# Nanobody variants against a head-to-tail connector protein

The target is a head-to-tail connector protein, or possibly one domain of it.

Target sequence: MTAHGTRSRQELILAELARANETIRRHDAIVTADDDGESFSYVDPSKLPEDFLEYYAGLRTTAYAFGVPL

Starting nanobody, numbered sequentially along the chain: QVQLQESGGGLVQAGGSLRLSCTTSGFTFDYYIISWFRQAPGEEREFVGAIRRSSGDTDYADSVKGRFTISRDNAKNTFYLQMNSLKTEDTAVYYCAREDVLRLGPPLEVWGQGTQVTVSS

The two are predicted to dock like this:
């Protein structure tokens, strides 16, 4: 019997990213900015705990190292 | 707008050392990743290692672990790739890239122009 929670490393990273993005949305931390006439969205670091921001930075670093789309 | 400039490349004998620099500028938050990649002629770009600007945490490809070290000087917005025990297989154009961690949507990667490292035996 294959354990229900067994996943590829990339699938686990994607799931963790999705949960982190949900936390960002719950804190209403998404803002839109303009730079050189281009509009983009970003996470406002003032709306999240620093330990979460460090976790999120680490998660994106891991995802990048394993070729997971961000 | 974000800009990157690599420097420090050159010719070095096998077993030697070289330090590359990547200087970034532009208006952004302090939450970004600097990554080093390399590309030899006829090969695909290969990940070398990365550092988070905010924490200094690093990660490395298996092929360079124990030989290469990434570090930062936040006051100068400069990141270093210290390459020790160089091998001829390390010969490549080395690029730094920046990804803003807090930017959402499709990633906007910013790349430097590259610096050549040549390791002779």

All structures and binding effects described here are computed, and none has been measured.

## The CDR loops on the target's helix and strand

The first variant carries Arg52→Tyr in the binder's CDR2. The arginine hydrogen-bonds to the backbone of target Glu54 and lies against Ala57, Gly58 and Thr61 on the same helix. The substitution is predicted to have essentially no effect on binding, and the starting design remains the parent sequence. The variant cannot be placed reliably on the target, so whether tyrosine takes over those contacts is unknown.

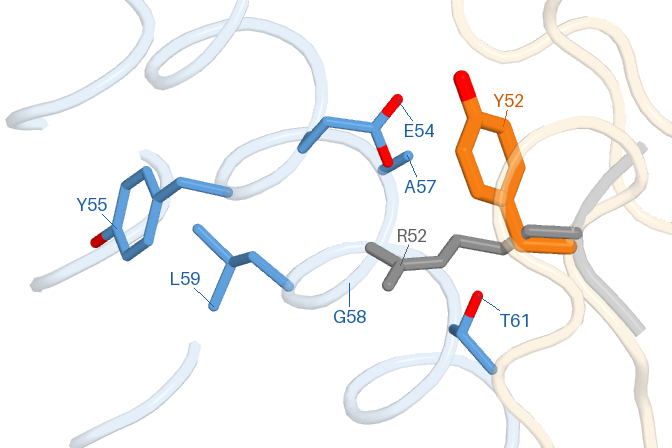
Arg52→Tyr, with the old side chain in gray, the new one in orange and target residues, including Glu54, Ala57 and Thr61, in blue. In every panel, a dashed line is a polar contact in that particular model; the description keeps to bonds found in a majority of the models.

The next variant combines Phe29→Val in CDR1 with Leu102→Asn in CDR3. Phe29 rests on target Tyr42 and Pro45. Leu102 pairs its backbone with target Val43 and nestles against Val43, Pro45 and Tyr56. The likely effect, as modelled, is that binding gets weaker, and neither substitution is kept. No dependable structure emerges, but both changes remove nonpolar surface near target Pro45, and either could be responsible.

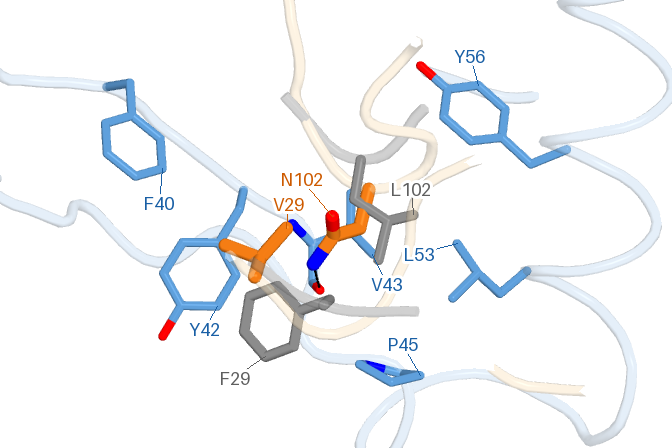
Leu102→Asn and Phe29→Val beside target Tyr42, Val43, Pro45 and Tyr56.

Glu99→Arg reverses the charge of a CDR3 residue that forms a salt bridge with target Arg60. The model suggests that this leaves affinity higher than before, and Arg99 enters the parent sequence. It lies against target Tyr64, which binder Phe37 no longer touches. Elsewhere, binder Phe27 reaches target Tyr42, and the backbone of binder Arg103 hydrogen-bonds to target Arg60. Binder Arg52 trades its bond to the target Glu54 backbone for a salt bridge and leaves Ala57. Packing on Tyr64, together with these adjustments, appears to be worth more than the original ion pair.

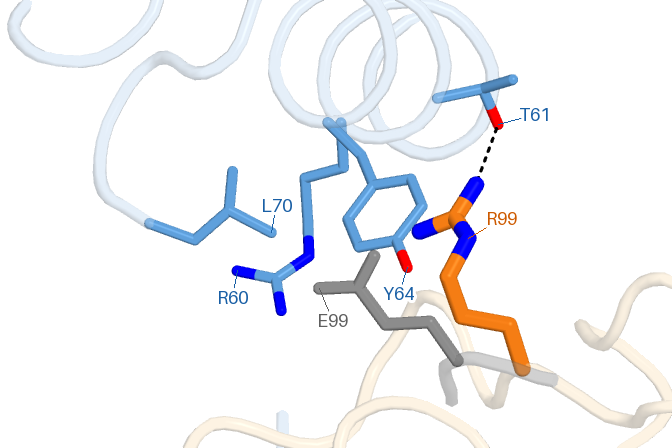
Glu99→Arg with target Arg60, Thr61, Tyr64 and Leu70.

Leu102→Ala trims the binder side chain that sits among target Val43, Pro45 and Tyr56. Predicted binding strength is far lower than for the parent sequence, so leucine stays. The new geometry is uncertain. Alanine can in principle make the same backbone hydrogen bond, however, which points to the leucine side chain and the hydrophobic surface it buries.

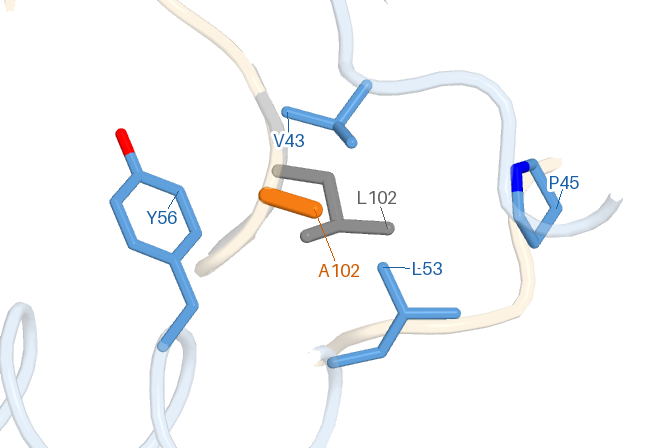
Leu102→Ala among target Val43, Pro45, Leu53 and Tyr56.

Ile33→His and Leu104→Thr come together. Binder Ile33 touches target Thr61, while Leu104 contacts target Ile30, Ser41, Tyr42 and Val43 and pairs backbones with Ser41. The substitutions are predicted to weaken binding greatly and are dropped. There is no trustworthy complex to inspect. Both put more polar groups where aliphatic ones were packed, a plausible cost that cannot be divided between them.

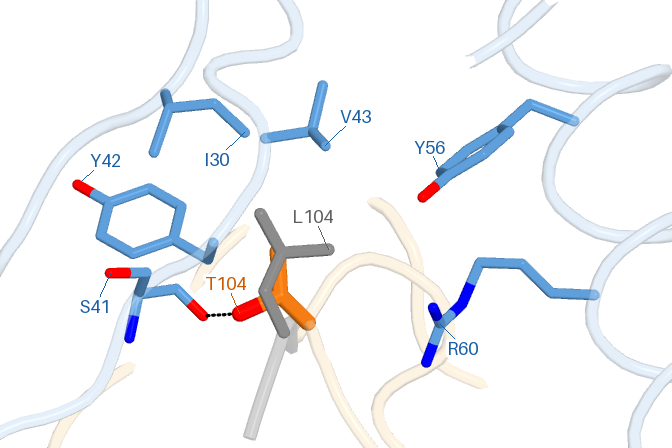
Leu104→Thr with target Ile30, Ser41, Tyr42 and Val43.

## Around target Phe40, Tyr42 and Tyr64

Phe29→His is paired with Arg103→Tyr. Binder Phe29 covers target Tyr42 and Pro45. Arg103 forms a salt bridge with target Asp35, leans on Phe40 and bonds through its backbone to Arg60. The expected effect is weaker binding, and the parent sequence stands. Tyr103 keeps the Phe40 and Arg60 contacts but has no salt bridge, and His29 finds no lasting partner. Binder Gln1 and Phe27 also let go of target Asp35 and Tyr42, respectively. The lost charge pairing, the lost ring packing or both may explain the decline.

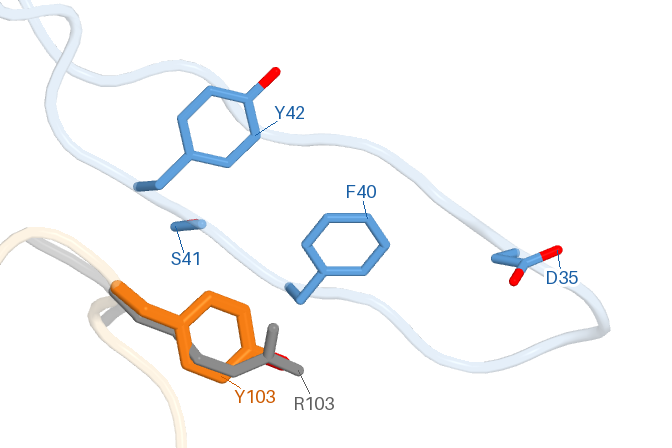
Arg103→Tyr near target Asp35, Phe40, Ser41 and Tyr42.

Glu109→Leu replaces a CDR3 residue that hydrogen-bonds to target Tyr64. The model suggests that affinity stays about where it was, and the substitution is not adopted. Leucine makes no consistent contact with the target, so the hydrogen bond probably contributes little, as is common when water can satisfy the same groups.

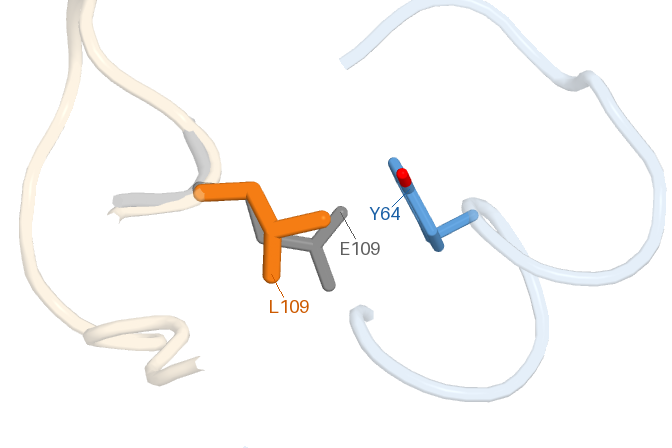
Glu109→Leu beside target Tyr64.

Glu109→Val puts a shorter, branched side chain in place of that same partner of target Tyr64. Computed binding strength seems level with the parent sequence, which keeps its glutamate. Valine does touch Tyr64, while binder Arg52 loses its salt bridge to target Glu54. With quite different side chains faring alike, position 109 looks tolerant.

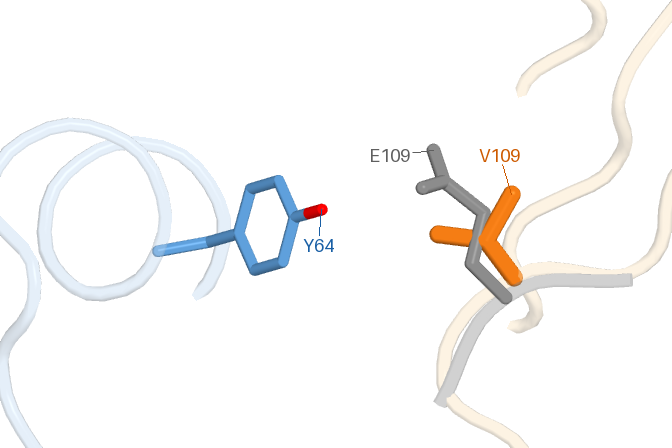
Glu109→Val beside target Tyr64.

Another variant joins Tyr31→Val to Leu104→Tyr. Binder Tyr31 rests on target Pro45 and Leu53, and Leu104 fits between target Ile30 and the strand from Ser41 to Val43. The pair is predicted to weaken binding sharply and is set aside. The binder's placement is too uncertain to read contacts from. Tyrosine may be too bulky for the leucine's site, or valine too short to replace the ring at 31.

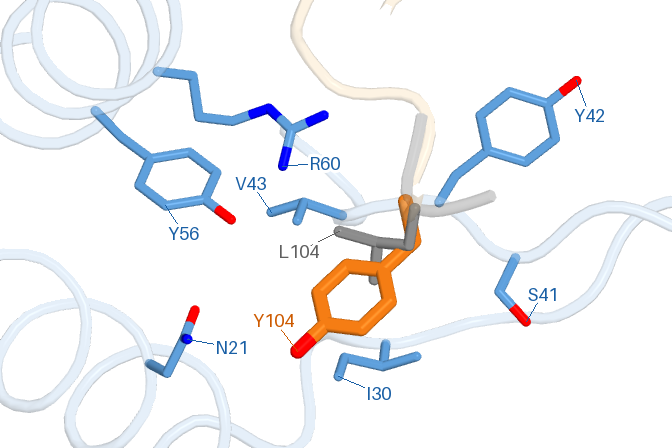
Leu104→Tyr with target residues including Ile30, Ser41, Tyr42 and Val43.

Phe29→Tyr adds only a hydroxyl to the binder ring lying on target Tyr42 and Pro45. The likely effect in the model is that binding gets weaker, so phenylalanine is retained. Tyrosine still meets Tyr42 but loses Pro45. Accommodating the hydroxyl may shift the ring, and a preference for a large, wholly nonpolar group would also fit the valine and histidine variants.

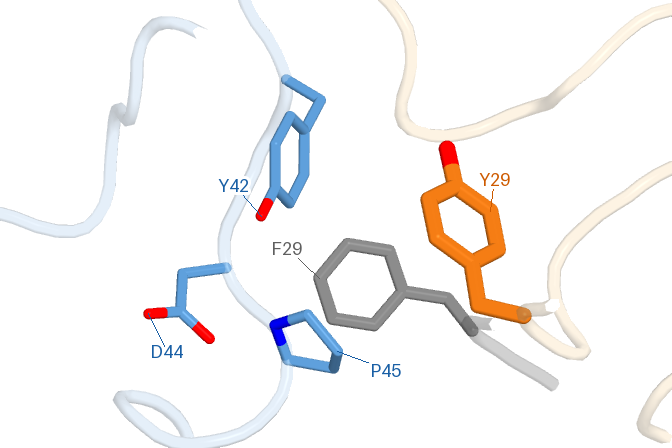
Phe29→Tyr against target Tyr42, Asp44 and Pro45.

Ser54→Arg accompanies Leu104→Met. The CDR2 serine hydrogen-bonds to target Glu54, and the leucine spans target Ile30 and Ser41 through Val43. The model suggests lower affinity than before, and neither change is carried forward. Arg54 loses the hydrogen bond and only grazes target Glu50. Met104 preserves the backbone pairing and the packing at Ser41 and Tyr42, but misses Ile30 and Val43. Leucine's branched shape may therefore matter beyond its hydrophobicity, although the serine's loss could also account for the result.

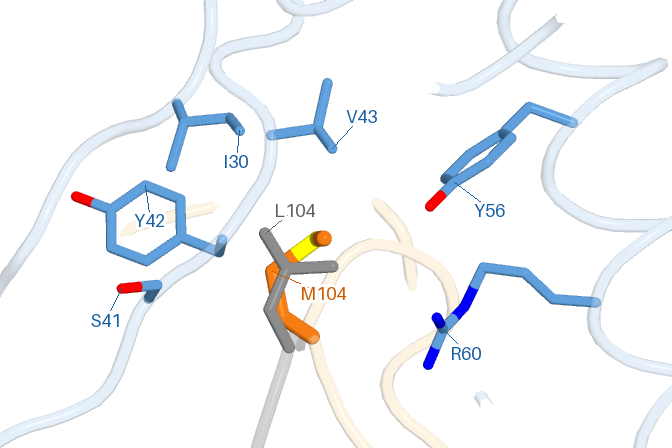
Leu104→Met with target Ile30, Ser41, Tyr42 and Val43.

## The target's helical face from Leu53 to Tyr64

Arg99→Ile and Val101→Leu both alter CDR3. Arg99 lies on target Tyr64, while Val101 touches target Ala57 and bonds through its backbone to Arg60. Predicted binding strength is higher than for the parent sequence, and both substitutions are carried forward. Ile99 holds on to Tyr64, and Leu101 keeps valine's contacts while also packing against Arg60. Binder Arg52 regains target Ala57 and binder Leu108 reaches target Leu70, though binder Tyr31 slips off target Pro45. Fuller nonpolar coverage of the helix is a reasonable explanation, with each substitution's share unknown.

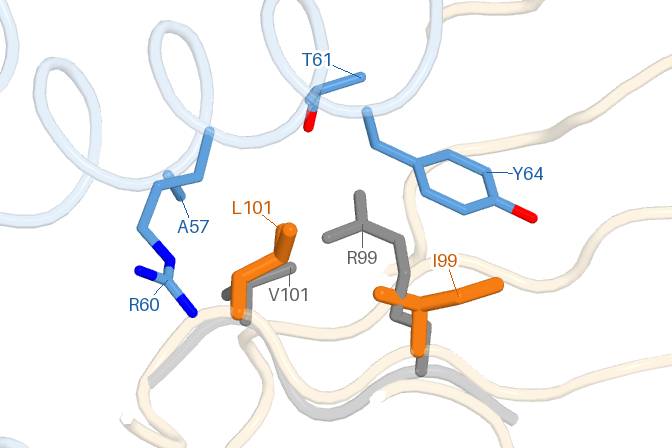
Val101→Leu and Arg99→Ile along target Ala57, Arg60, Thr61 and Tyr64.

The next variant carries Ile33→Leu and Ile99→Tyr, replacing binder residues that touch target Thr61 and Tyr64, respectively. Together they are predicted to improve binding, and this variant becomes the parent sequence. Leu33 reaches Tyr64 as well as Thr61, and Tyr99 also sits against Tyr64, while binder Leu108 loses contact with it. The new side chains may enclose the target's ring more snugly, but neither can be credited alone.

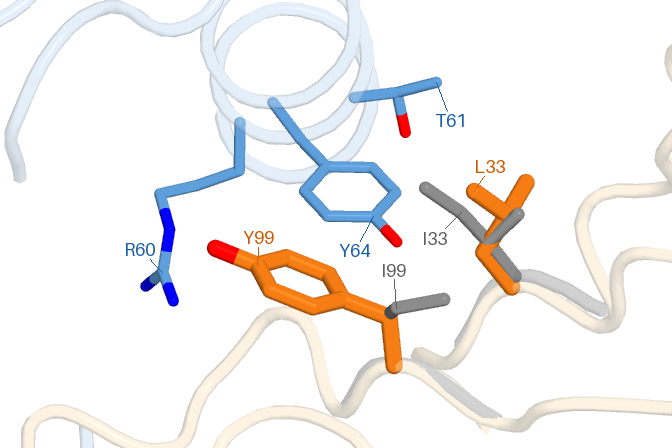
Ile33→Leu and Ile99→Tyr with target Arg60, Thr61 and Tyr64.

Tyr99→Gly removes the binder ring next to target Tyr64, and Leu104→Asn changes the residue that lies on target Ile30 and Ser41 through Val43. The expected effect is much weaker binding, so both are discarded. Gly99 has no stable contact. Asn104 keeps the backbone pairing and adds a hydrogen bond to Ser41, but abandons Ile30, Tyr42 and Val43. Along the helix, binder Tyr31, Gly105 and Pro107 gain contacts while Leu33, Arg52 and Leu101 lose some. The added interactions apparently cannot repay the loss of so much packing.

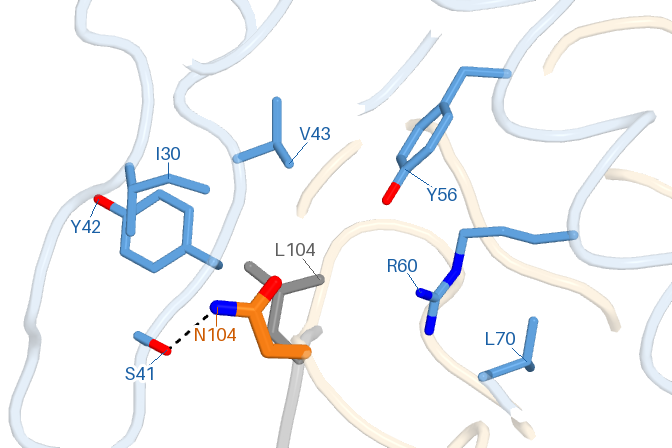
Leu104→Asn with target residues including Ile30, Ser41, Tyr42 and Val43.

Tyr31→Ile is combined with Ser55→Leu. In the parent sequence, Tyr31 rests on target Leu53 and Ser55 just brushes target Glu54. The model suggests that affinity ends up lower, and the pair is not kept. Ile31 only skims target Leu53, Glu54 and Ala57, and Leu55 presses against Glu54. Binder Tyr99 gains a hydrogen bond to target Arg60, while binder Arg52 loses Ala57. Isoleucine may lack the ring's reach, and leucine may be a poor neighbor for a carboxylate.

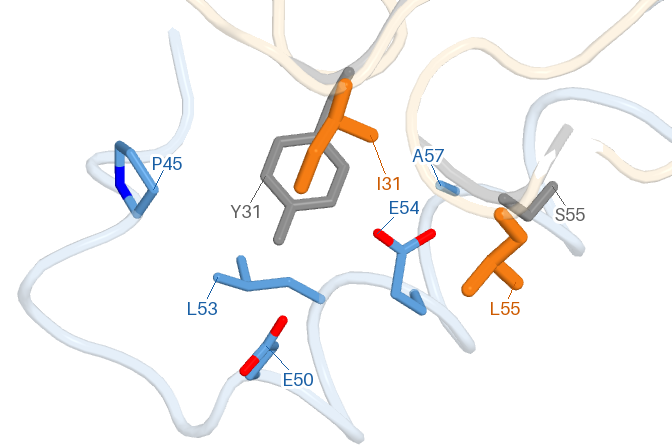
Tyr31→Ile and Ser55→Leu near target Leu53, Glu54 and Ala57.

Leu33→Asn and Tyr99→Asn place amides at binder positions that both contact target Tyr64, with Leu33 also touching Thr61. Modelled binding strength falls below that of the parent sequence, which is retained. Asn33 hydrogen-bonds to Thr61, but neither asparagine holds Tyr64. Binder Leu101 also stops packing against target Arg60, while binder Tyr31 picks up target Glu54. This part of the helix seems to reward nonpolar coverage more than an extra hydrogen bond.

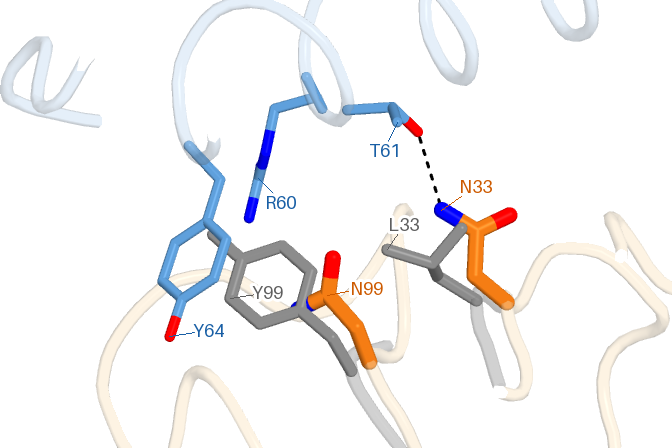
Leu33→Asn and Tyr99→Asn with target Arg60, Thr61 and Tyr64.

## Around target Asp35 and Glu54

Asp100→Tyr and Arg103→Tyr exchange charged CDR3 residues for rings. Asp100 makes only glancing contact with target Arg60, whereas Arg103 pairs with target Asp35, lies on Phe40 and bonds through its backbone to Arg60. The substitutions are predicted to weaken binding greatly and are dropped. Tyr103 again keeps everything but the salt bridge, and Tyr100 scarcely reaches target Tyr42, Val43 and Arg60. Binder Tyr99 gains a bond to Arg60, but binder Phe29 and Leu102 come off target Pro45, and binder Arg52 leaves target Ala57. The added bulk may disturb neighboring packing, compounding the loss of the ion pair.

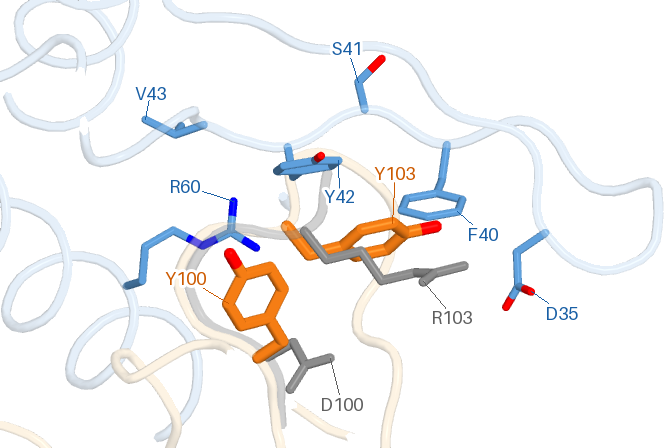
Arg103→Tyr and Asp100→Tyr near target Asp35, Phe40, Tyr42 and Arg60.

Arg52→Asn and Ser54→Gly shorten side chains in CDR2. Arg52 engages both the backbone and the carboxylate of target Glu54 and lies across Ala57 and Thr61, while Ser54 hydrogen-bonds to Glu54. The predicted effect is that binding gets far weaker, and the parent sequence is unchanged. Asn52 hardly reaches Thr61, and Gly54 makes no persistent contact. Since tyrosine at 52 appears tolerated in the starting design, charge alone is an unlikely explanation. Losing a large side chain together with the serine's hydrogen bond fits better.

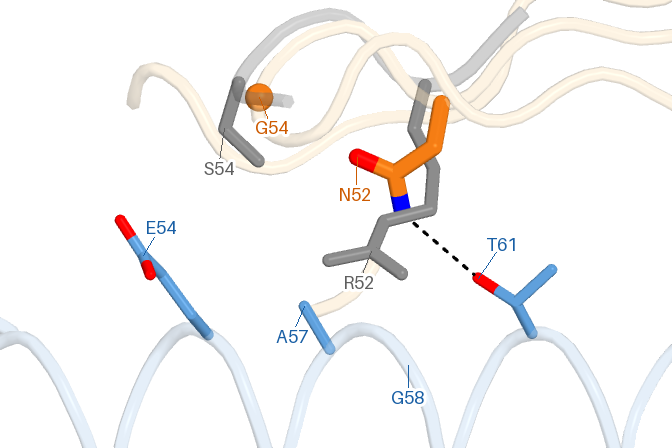
Arg52→Asn and Ser54→Gly with target Glu54, Ala57, Gly58 and Thr61.

## The interface as a whole

The best design in the series differs from the start by Ile33→Leu, Glu99→Tyr and Val101→Leu. It is predicted to bind far better than the starting nanobody, and its interface is modelled with confidence.

Final sequence: QVQLQESGGGLVQAGGSLRLSCTTSGFTFDYYLISWFRQAPGEEREFVGAIRRSSGDTDYADSVKGRFTISRDNAKNTFYLQMNSLKTEDTAVYYCARYDLLRLGPPLEVWGQGTQVTVSS

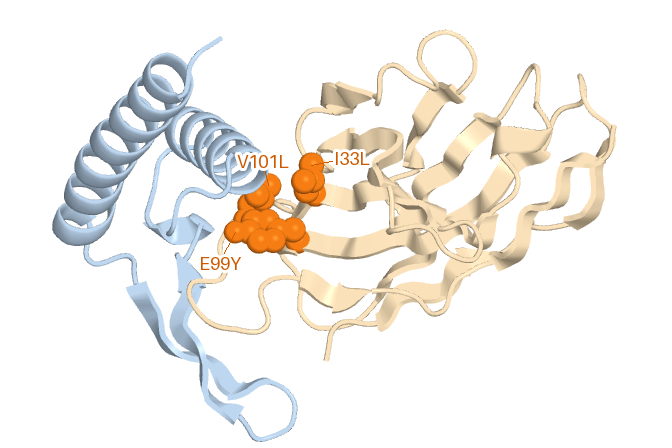
The whole final complex, with the target in pale blue, the binder in pale orange and the side chains that differ from the start as orange spheres.

Along the target's strand, the predictions favor a CDR3 that pairs backbones with Ser41 and Val43 and presents leucines at binder positions 102 and 104. The evidence is direct for Leu102. Leu104 is only ever changed alongside another residue, but every such variant fares worse. Nearby, target Tyr42 and Pro45 are best served by phenylalanine at binder position 29.

On the helix, the predictions favor nonpolar coverage of target Ala57, Arg60, Thr61 and Tyr64, supplied jointly by binder Leu33, Tyr99 and Leu101. Paired substitutions also support keeping binder Tyr31 on target Leu53, binder Arg103 opposite target Asp35, and a large residue at binder position 52 with serine at 54 near target Glu54. Binder position 109 appears to allow more freedom.

The predictions disfavor small or polar replacements for the packed leucines, glycine or asparagine at binder position 99, and tyrosines at 100, 103 or 104, at least in the combinations tried. They also caution against valuing a polar contact for its own sake, since the design improves when binder Glu99 gives up its salt bridge and its replacement packs against target Tyr64.